The target is a PIN domain-containing protein from Coriobacteriales: MPQPSRVLLDTNVWLDAFDGARPRSRAANELIDACVRKGIELLYAVGTAKDVYYLVSASLKRQARAAGETLSEGQARAASAYAAACVANMDEIATAVGADSSDVWLARKYQRIHEDFEDCLVLAAARRAKVDFLVTSDDALLRHAPVAALSVDDFLALVGE

The starting nanobody, numbered sequentially along its chain: EVQLVESGGGLVQPGGSLRLSCAASGRTFSSYTMAWFRQAPGQEREFVAGISRSGDETLYADSVRGRFTNSRDNSKNTLYLQMNSLRAEDTAVYYCAATRIRAMAAVDAELAYGYWGQGTLVTVSS

Structure prediction before any mutation:
Amino acid sequence: MPQPSRVLLDTNVWLDAFDGARPRSRAANELIDACVRKGIELLYAVGTAKDVYYLVSASLKRQARAAGETLSEGQARAASAYAAACVANMDEIATAVGADSSDVWLARKYQRIHEDFEDCLVLAAARRAKVDFLVTSDDALLRHAPVAALSVDDFLALVGE
Amino acid sequence: EVQLVESGGGLVQPGGSLRLSCAASGRTFSSYTMAWFRQAPGQEREFVAGISRSGDETLYADSVRGRFTNSRDNSKNTLYLQMNSLRAEDTAVYYCAATRIRAMAAVDAELAYGYWGQGTLVTVSS
Repeated sequence: MPQPSRVLLDTNVWLDAFDGARPRSRAANELIDACVRKGIELLYAVGTAKDVYYLVSASLKRQARAAGETLSEGQARAASAYAAACVANMDEIATAVGADSSDVWLARKYQRIHEDFEDCLVLAAARRAKVDFLVTSDDALLRHAPVAALSVDDFLALVGE
Repeated sequence: EVQLVESGGGLVQPGGSLRLSCAASGRTFSSYTMAWFRQAPGQEREFVAGISRSGDETLYADSVRGRFTNSRDNSKNTLYLQMNSLRAEDTAVYYCAATRIRAMAAVDAELAYGYWGQGTLVTVSS
């Protein structure tokens, strides 16, 4: 079986990679590092970059507040700096898949089989980029996606991890 | 497959010194920002020291500044922590951690690290 050439990671796989507290963080990082090492092109829907920035910085800010203290200006700057560095890493090691109105149209069609509209935009990106696989931990996408979909662990097994 | 393995822990008297090592597998060691964290019994894990990919920039927790030196040898895929003037409060399990993210401003955030070693115990006791 030939090695995949192009793989798109959904938003949660990127979030797993960038948040060490998430249970799948190690596996997500191993997948990314393996793809870079093997020359497999990593892709993301362009909107995923916005989601990563917002959710990663929010996670750090929430963690700081949960310690029973008000969020300092320094903590807010560090959270934003880290989120920006995560997006910079994506730009360094992966390729954004652009979107226009045809992707919104296609995502609306995909909602007939998958309710989450943001996931449907990811599906549209996967189609536009003609990926070999979408990598996701979403069980519904693994069963019903209109593109070939694998979990992180199944993808690692496929490429000889 | 990134594996981090700490060594060099042990029992030492107050005022003594230890040198911890963290051996990393793989040829991408120089692509990682690295850090040491520690966890004393009954306490939260805390940042000790961080170091940039090249080793040119370091950050230390206030409690260890001046006593601990964090360094790396990218040719040997090894991170070091030289601990001098050890105190009882330095007793902890010491962990090394790695991330491909370059932001030193967040180097002290446990959340930033996707790869962790299993830890090595340092006991400072008479």

Every structure and binding effect described here is computed, not measured.

## Trial 1

Would mutating Arg27 to Tyr, Asp108 to Val and Gly114 to Val improve predicted binding?

Yes, and this becomes the parent sequence. In CDR1, Tyr27 removes a positive charge near target Arg37 and grazes target Asp33. In CDR3, Val114 packs against target Asn29, which glycine only brushed, while position 108 makes no lasting contact. Less repulsion and better packing may both help, though Arg100 loses its salt bridge to target Asp33.

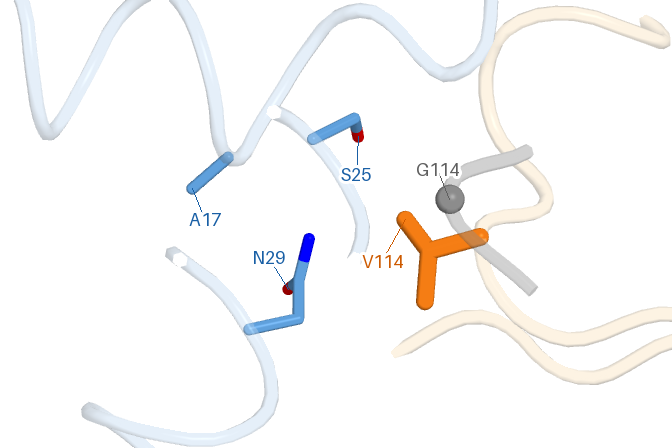
Gly114 to Val near target Ser25 and Asn29, with old side chains gray, new ones orange and target residues blue. Here and below, any dashes link polar atoms that lie close in one sampled model; the description keeps to bonds found in a majority of the models.

## Trial 2

Are Gly26 to Thr, Ala103 to Ile, Tyr113 to Trp and Val114 to Leu tolerated together?

No, predicted affinity falls, so the parent stays. Positions 26 and 103 lose faint contacts with target Arg37 and Ala85, and the larger Trp113 and Leu114 reach nothing new. Binder Glu1 also nears target Glu30, a possible repulsion, although it pairs with target Arg26.

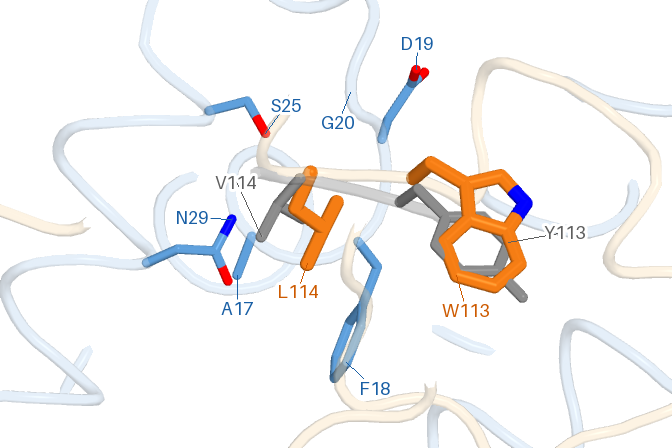
Val114 to Leu and Tyr113 to Trp near target Gly20 and Asn29.

## Trial 3

If you tried Ala109 to His and Glu110 to Pro, what would you anticipate?

A predicted improvement, and both mutations join the parent. Neither original CDR3 residue holds onto the target, but the longer His109 reaches target Leu60. Pro110 makes no steady contact and may instead stiffen the loop. Binder Arg100 also regains its salt bridge to target Asp33 and packs against target Phe18.

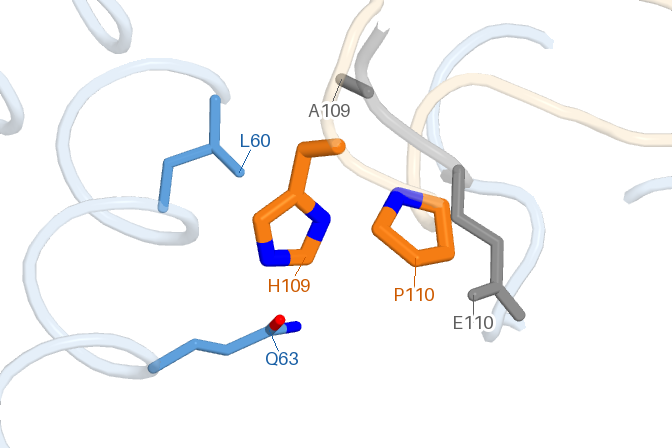
Ala109 to His and Glu110 to Pro near target Leu60 and Gln63.

## Trial 4

Assume Arg100 to Ser, Ile101 to Tyr and Tyr113 to Leu are introduced. Is binding predicted to drop?

Yes, sharply, and no reliable pose emerges. In the parent, Arg100 lies against target Phe18, Ile32 and Asn89 and bonds to target Asn29 and Asp33, a span serine cannot cover. Ile101 nestles among target Phe18, Tyr82, Ala85, Cys86 and Asn89, where tyrosine may be too bulky.

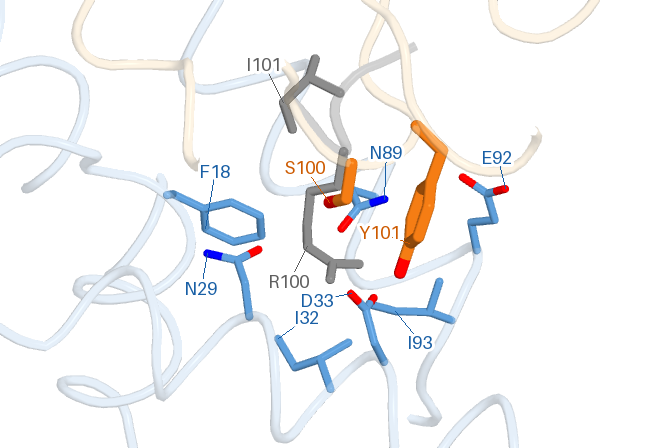
Ile101 to Tyr and Arg100 to Ser, overlaid on the parent's pose, near target Phe18, Asp33 and Asn89.

## Trial 5

Could you say whether Ala103 to Phe with Val114 to Asn is favourable?

It is predicted to be strongly unfavourable, leaving the binder's position uncertain. The parent's Val114 rests against target Ser25, Arg26 and Asn29, packing that polar asparagine may not reproduce. Phenylalanine also adds bulk where Ala103 skims target Ala85. Either could be responsible.

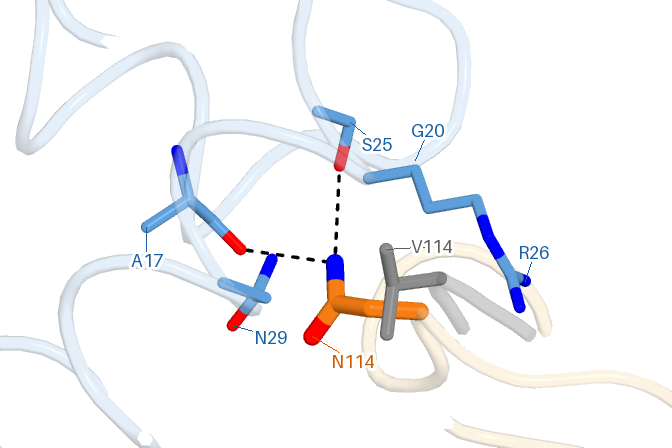
Val114 to Asn near target Ser25, Arg26 and Asn29.

## Trial 6

Would swapping the parent for a variant with Arg100 to Tyr and Ala106 to Asp improve binding?

No, the prediction is a major setback, without a dependable pose. Tyrosine cannot replace arginine's charge pairing with target Asp33. Aspartate puts a charge where Ala106 lies against target Ala81, a nonpolar contact it probably suits poorly.

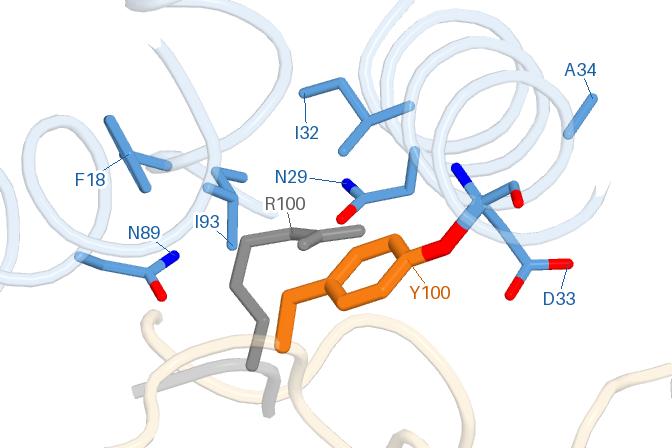
Arg100 to Tyr near target Asn29, Ile32 and Asp33.

## Trial 7

Can the binder take Arg100 to Thr, Ile101 to Leu and Tyr113 to Ile without losing affinity?

No, predicted affinity plunges and the pose is unresolved. Leu101 preserves hydrophobic character, and Tyr113 only grazes target Gly20 in the parent. Suspicion therefore falls on threonine, which lacks the reach and charge that Arg100 brings to target Asn29 and Asp33.

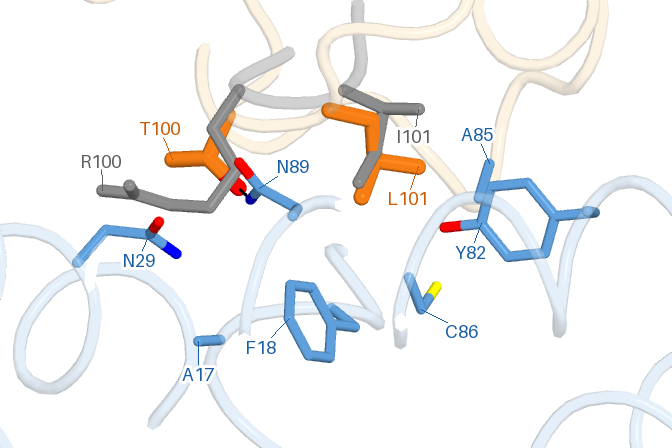
Ile101 to Leu and Arg100 to Thr near target Phe18, Asn29 and Tyr82.

## Trial 8

What would you expect from Arg100 to Lys, Val108 to Asn and Val114 to Gly?

A steep predicted decline, with no trustworthy pose. Lysine keeps the charge but lacks arginine's broad hydrogen-bonding tip. Glycine removes the side chain that rests on target Ser25, Arg26 and Asn29. Val108 has no steady contact to lose, so the other mutations are likelier causes.

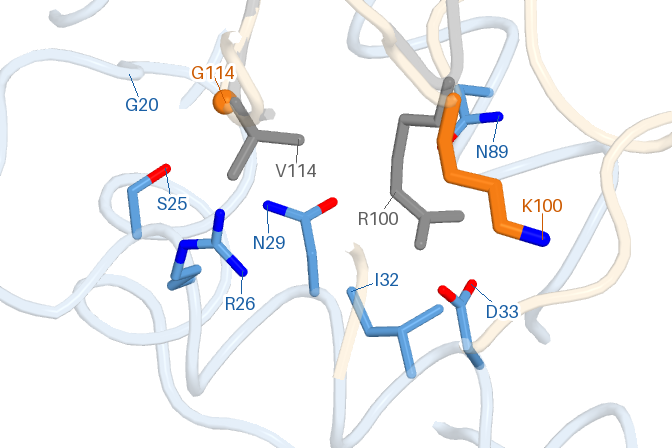
Arg100 to Lys and Val114 to Gly, overlaid on the parent's pose, near target Arg26, Asn29 and Asp33.

## Trial 9

Suppose we introduce Arg100 to Val, Ile101 to Phe, Arg102 to Lys and Tyr113 to Asp. Does predicted binding drop?

Yes, heavily, and the binder cannot be placed with confidence. Valine offers none of Arg100's side-chain bonds, and phenylalanine may crowd Ile101's niche by target Phe18 and Tyr82. Positions 102 and 113 have only marginal contacts at stake.

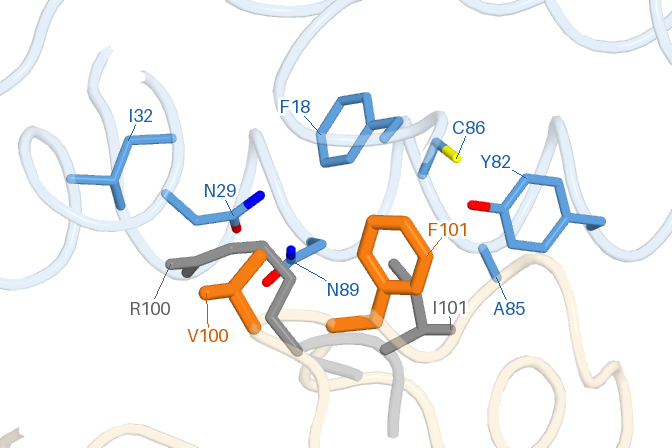
Ile101 to Phe and Arg100 to Val near target Phe18, Tyr82 and Asn89.

## Trial 10

Is Arg102 to Asp with Val108 to Gly a favourable change?

No, it is predicted to be unfavourable. Arg102 lightly touches target Glu92, whereas aspartate shares that residue's negative charge and makes no steady contact. Gly108, like valine, stays off the target but may loosen CDR3. Binder Arg100 also loses its packing against target Phe18.

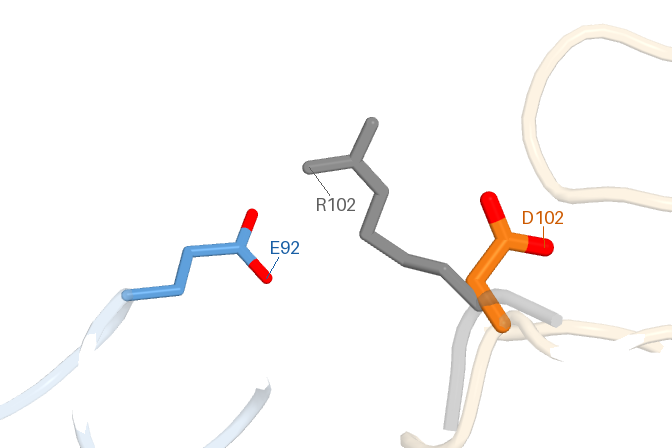
Arg102 to Asp near target Glu92.

## Trial 11

Would a variant with Tyr27 to Arg and His109 to Asn improve on the parent?

No, it is a large predicted setback. Arg27 gives up tyrosine's light touch on target Asp33, and the smaller Asn109 only skims target Leu60, where histidine packs. Binder Val2 also loses its backbone hydrogen bond to target Arg26. Weakening in separate regions may add up.

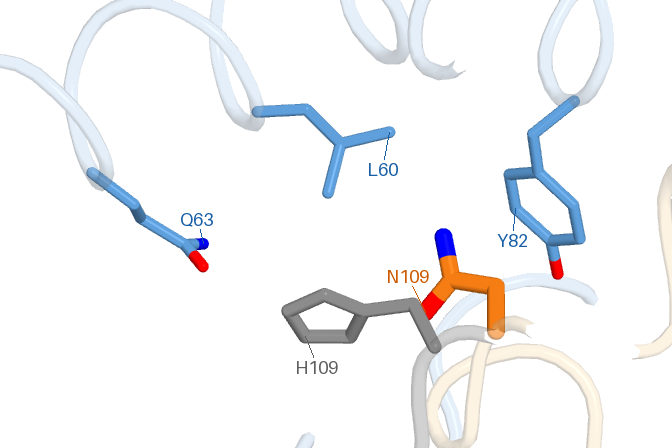
His109 to Asn near target Leu60, Gln63 and Tyr82.

## Trial 12

Are Ile101 to Leu, Arg102 to Tyr and His109 to Leu tolerated?

No, much of the predicted affinity is lost. Leu101 keeps isoleucine's partners, Tyr102 packs against target Glu92 without a complementary charge, and Leu109 trades target Leu60 for Tyr82. Losing the Leu60 contact may matter, but these contacts hardly explain so large a fall.

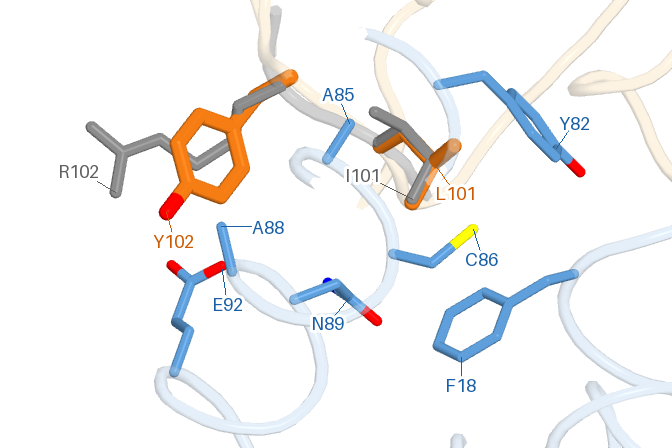
Ile101 to Leu and Arg102 to Tyr near target Phe18, Tyr82 and Glu92.

## Trial 13

If you tried Arg100 to Lys, Arg102 to Asp, Leu111 to Arg and Val114 to Gly, what would follow?

A large decline in predicted binding. Lys100 still hydrogen-bonds to target Asn29 but misses target Asp33 and Phe18. Asp102 leaves target Glu92, Gly114 makes only glancing contact, and both His109 and position 111 lose target Leu60. Arg111 gains a salt bridge to target Asp19, apparently too little to compensate.

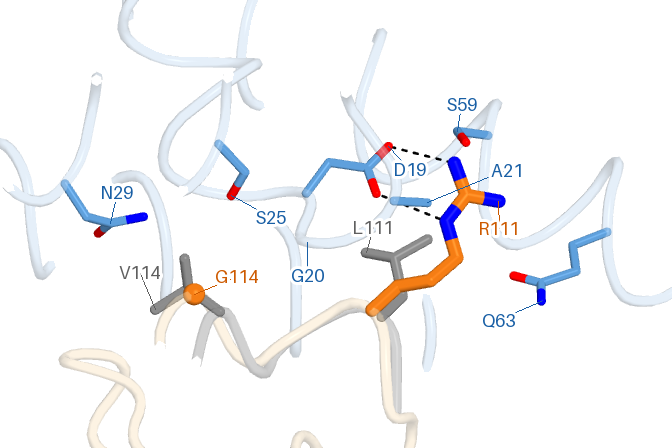
Leu111 to Arg and Val114 to Gly near target Asp19, Gly20 and Asn29.

## Trial 14

Assume Arg53 to Lys, Arg100 to Tyr, Ala106 to Thr and Leu111 to Tyr are made. Is binding predicted to fall?

Yes, a long way, with no credible pose. The mutations disturb both Arg100's bonds and the salt bridge from Arg53, in CDR2, to target Glu92. They also enlarge side chains lying against target Ala81 and Leu60, so the cause cannot be singled out.

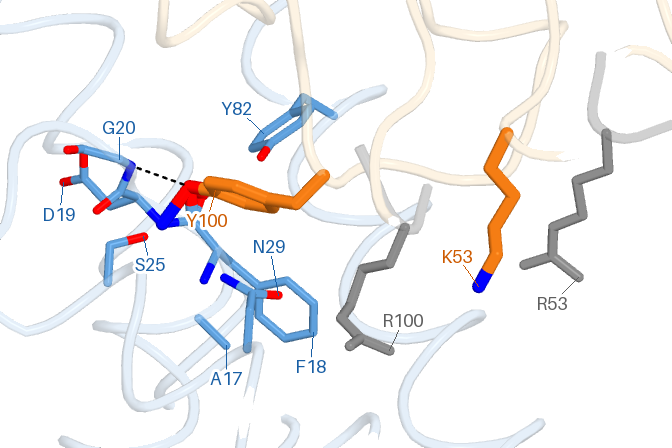
Arg100 to Tyr and Arg53 to Lys, with target Phe18, Asn29 and Tyr82.

## Trial 15

Could you say whether Thr33 to Ser, Ala103 to Leu, Leu111 to Asp and Tyr113 to Met are favourable together?

Yes, they are predicted to be favourable and are carried forward. Asp111 keeps the backbone hydrogen bond to target Gly20 and trades leucine's packing on target Asp19 and Leu60 for Ala21, despite sitting near Asp19's like charge. Ser33 and Leu103 make no steady contact, and Met113 only brushes target Gly20. The gain may be indirect: binder Gly26 now hydrogen-bonds to target Arg37, Tyr27 packs against target Asp33, and Arg100 adds a hydrogen bond to target Asn89.

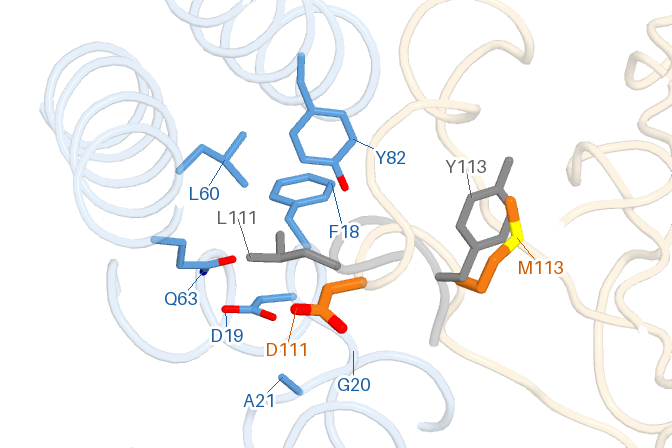
Leu111 to Asp and Tyr113 to Met near target Asp19, Gly20 and Ala21.

## What the predictions favour

The best design combines trials 1, 3 and 15, and is predicted to bind far better than the start, with a confidently modelled interface: EVQLVESGGGLVQPGGSLRLSCAASGYTFSSYSMAWFRQAPGQEREFVAGISRSGDETLYADSVRGRFTNSRDNSKNTLYLQMNSLRAEDTAVYYCAATRIRLMAAVVHPDAMVYWGQGTLVTVSS

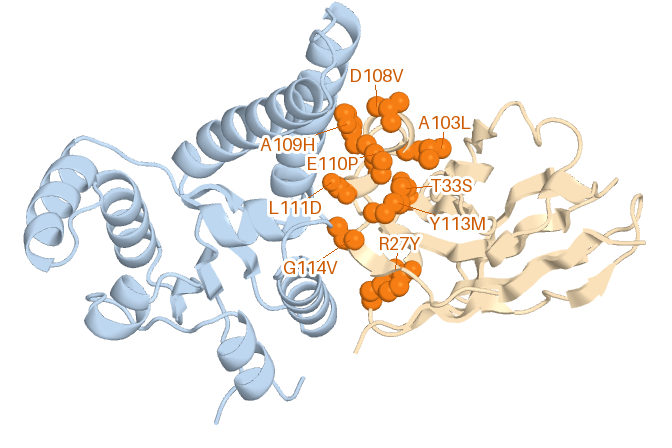
The final complex, with the target pale blue, the binder pale orange and mutated side chains as orange spheres.

The predictions favour a CDR3 anchored on the target's helices. Arg100 supplies a long, hydrogen-bonding side chain for target Asn29 and Asn89, and Ile101 a branched hydrophobic one beside target Phe18 and Tyr82. His109 reaches target Leu60, Ala78 and Tyr82, while compact Val114 covers target Asn29. Tyrosines at binder positions 27, 32 and 115 gather around target Asp33, and Arg53 pairs with target Glu92. Position 111 bonds to target Gly20 through its backbone and accepts different side chains.

The predictions argue against replacing Arg100, even with lysine, and against aromatics at 101, aspartate at 102, glycine or asparagine at 114, and giving up His109. Because mutations always come in groups here, each of these preferences remains an inference.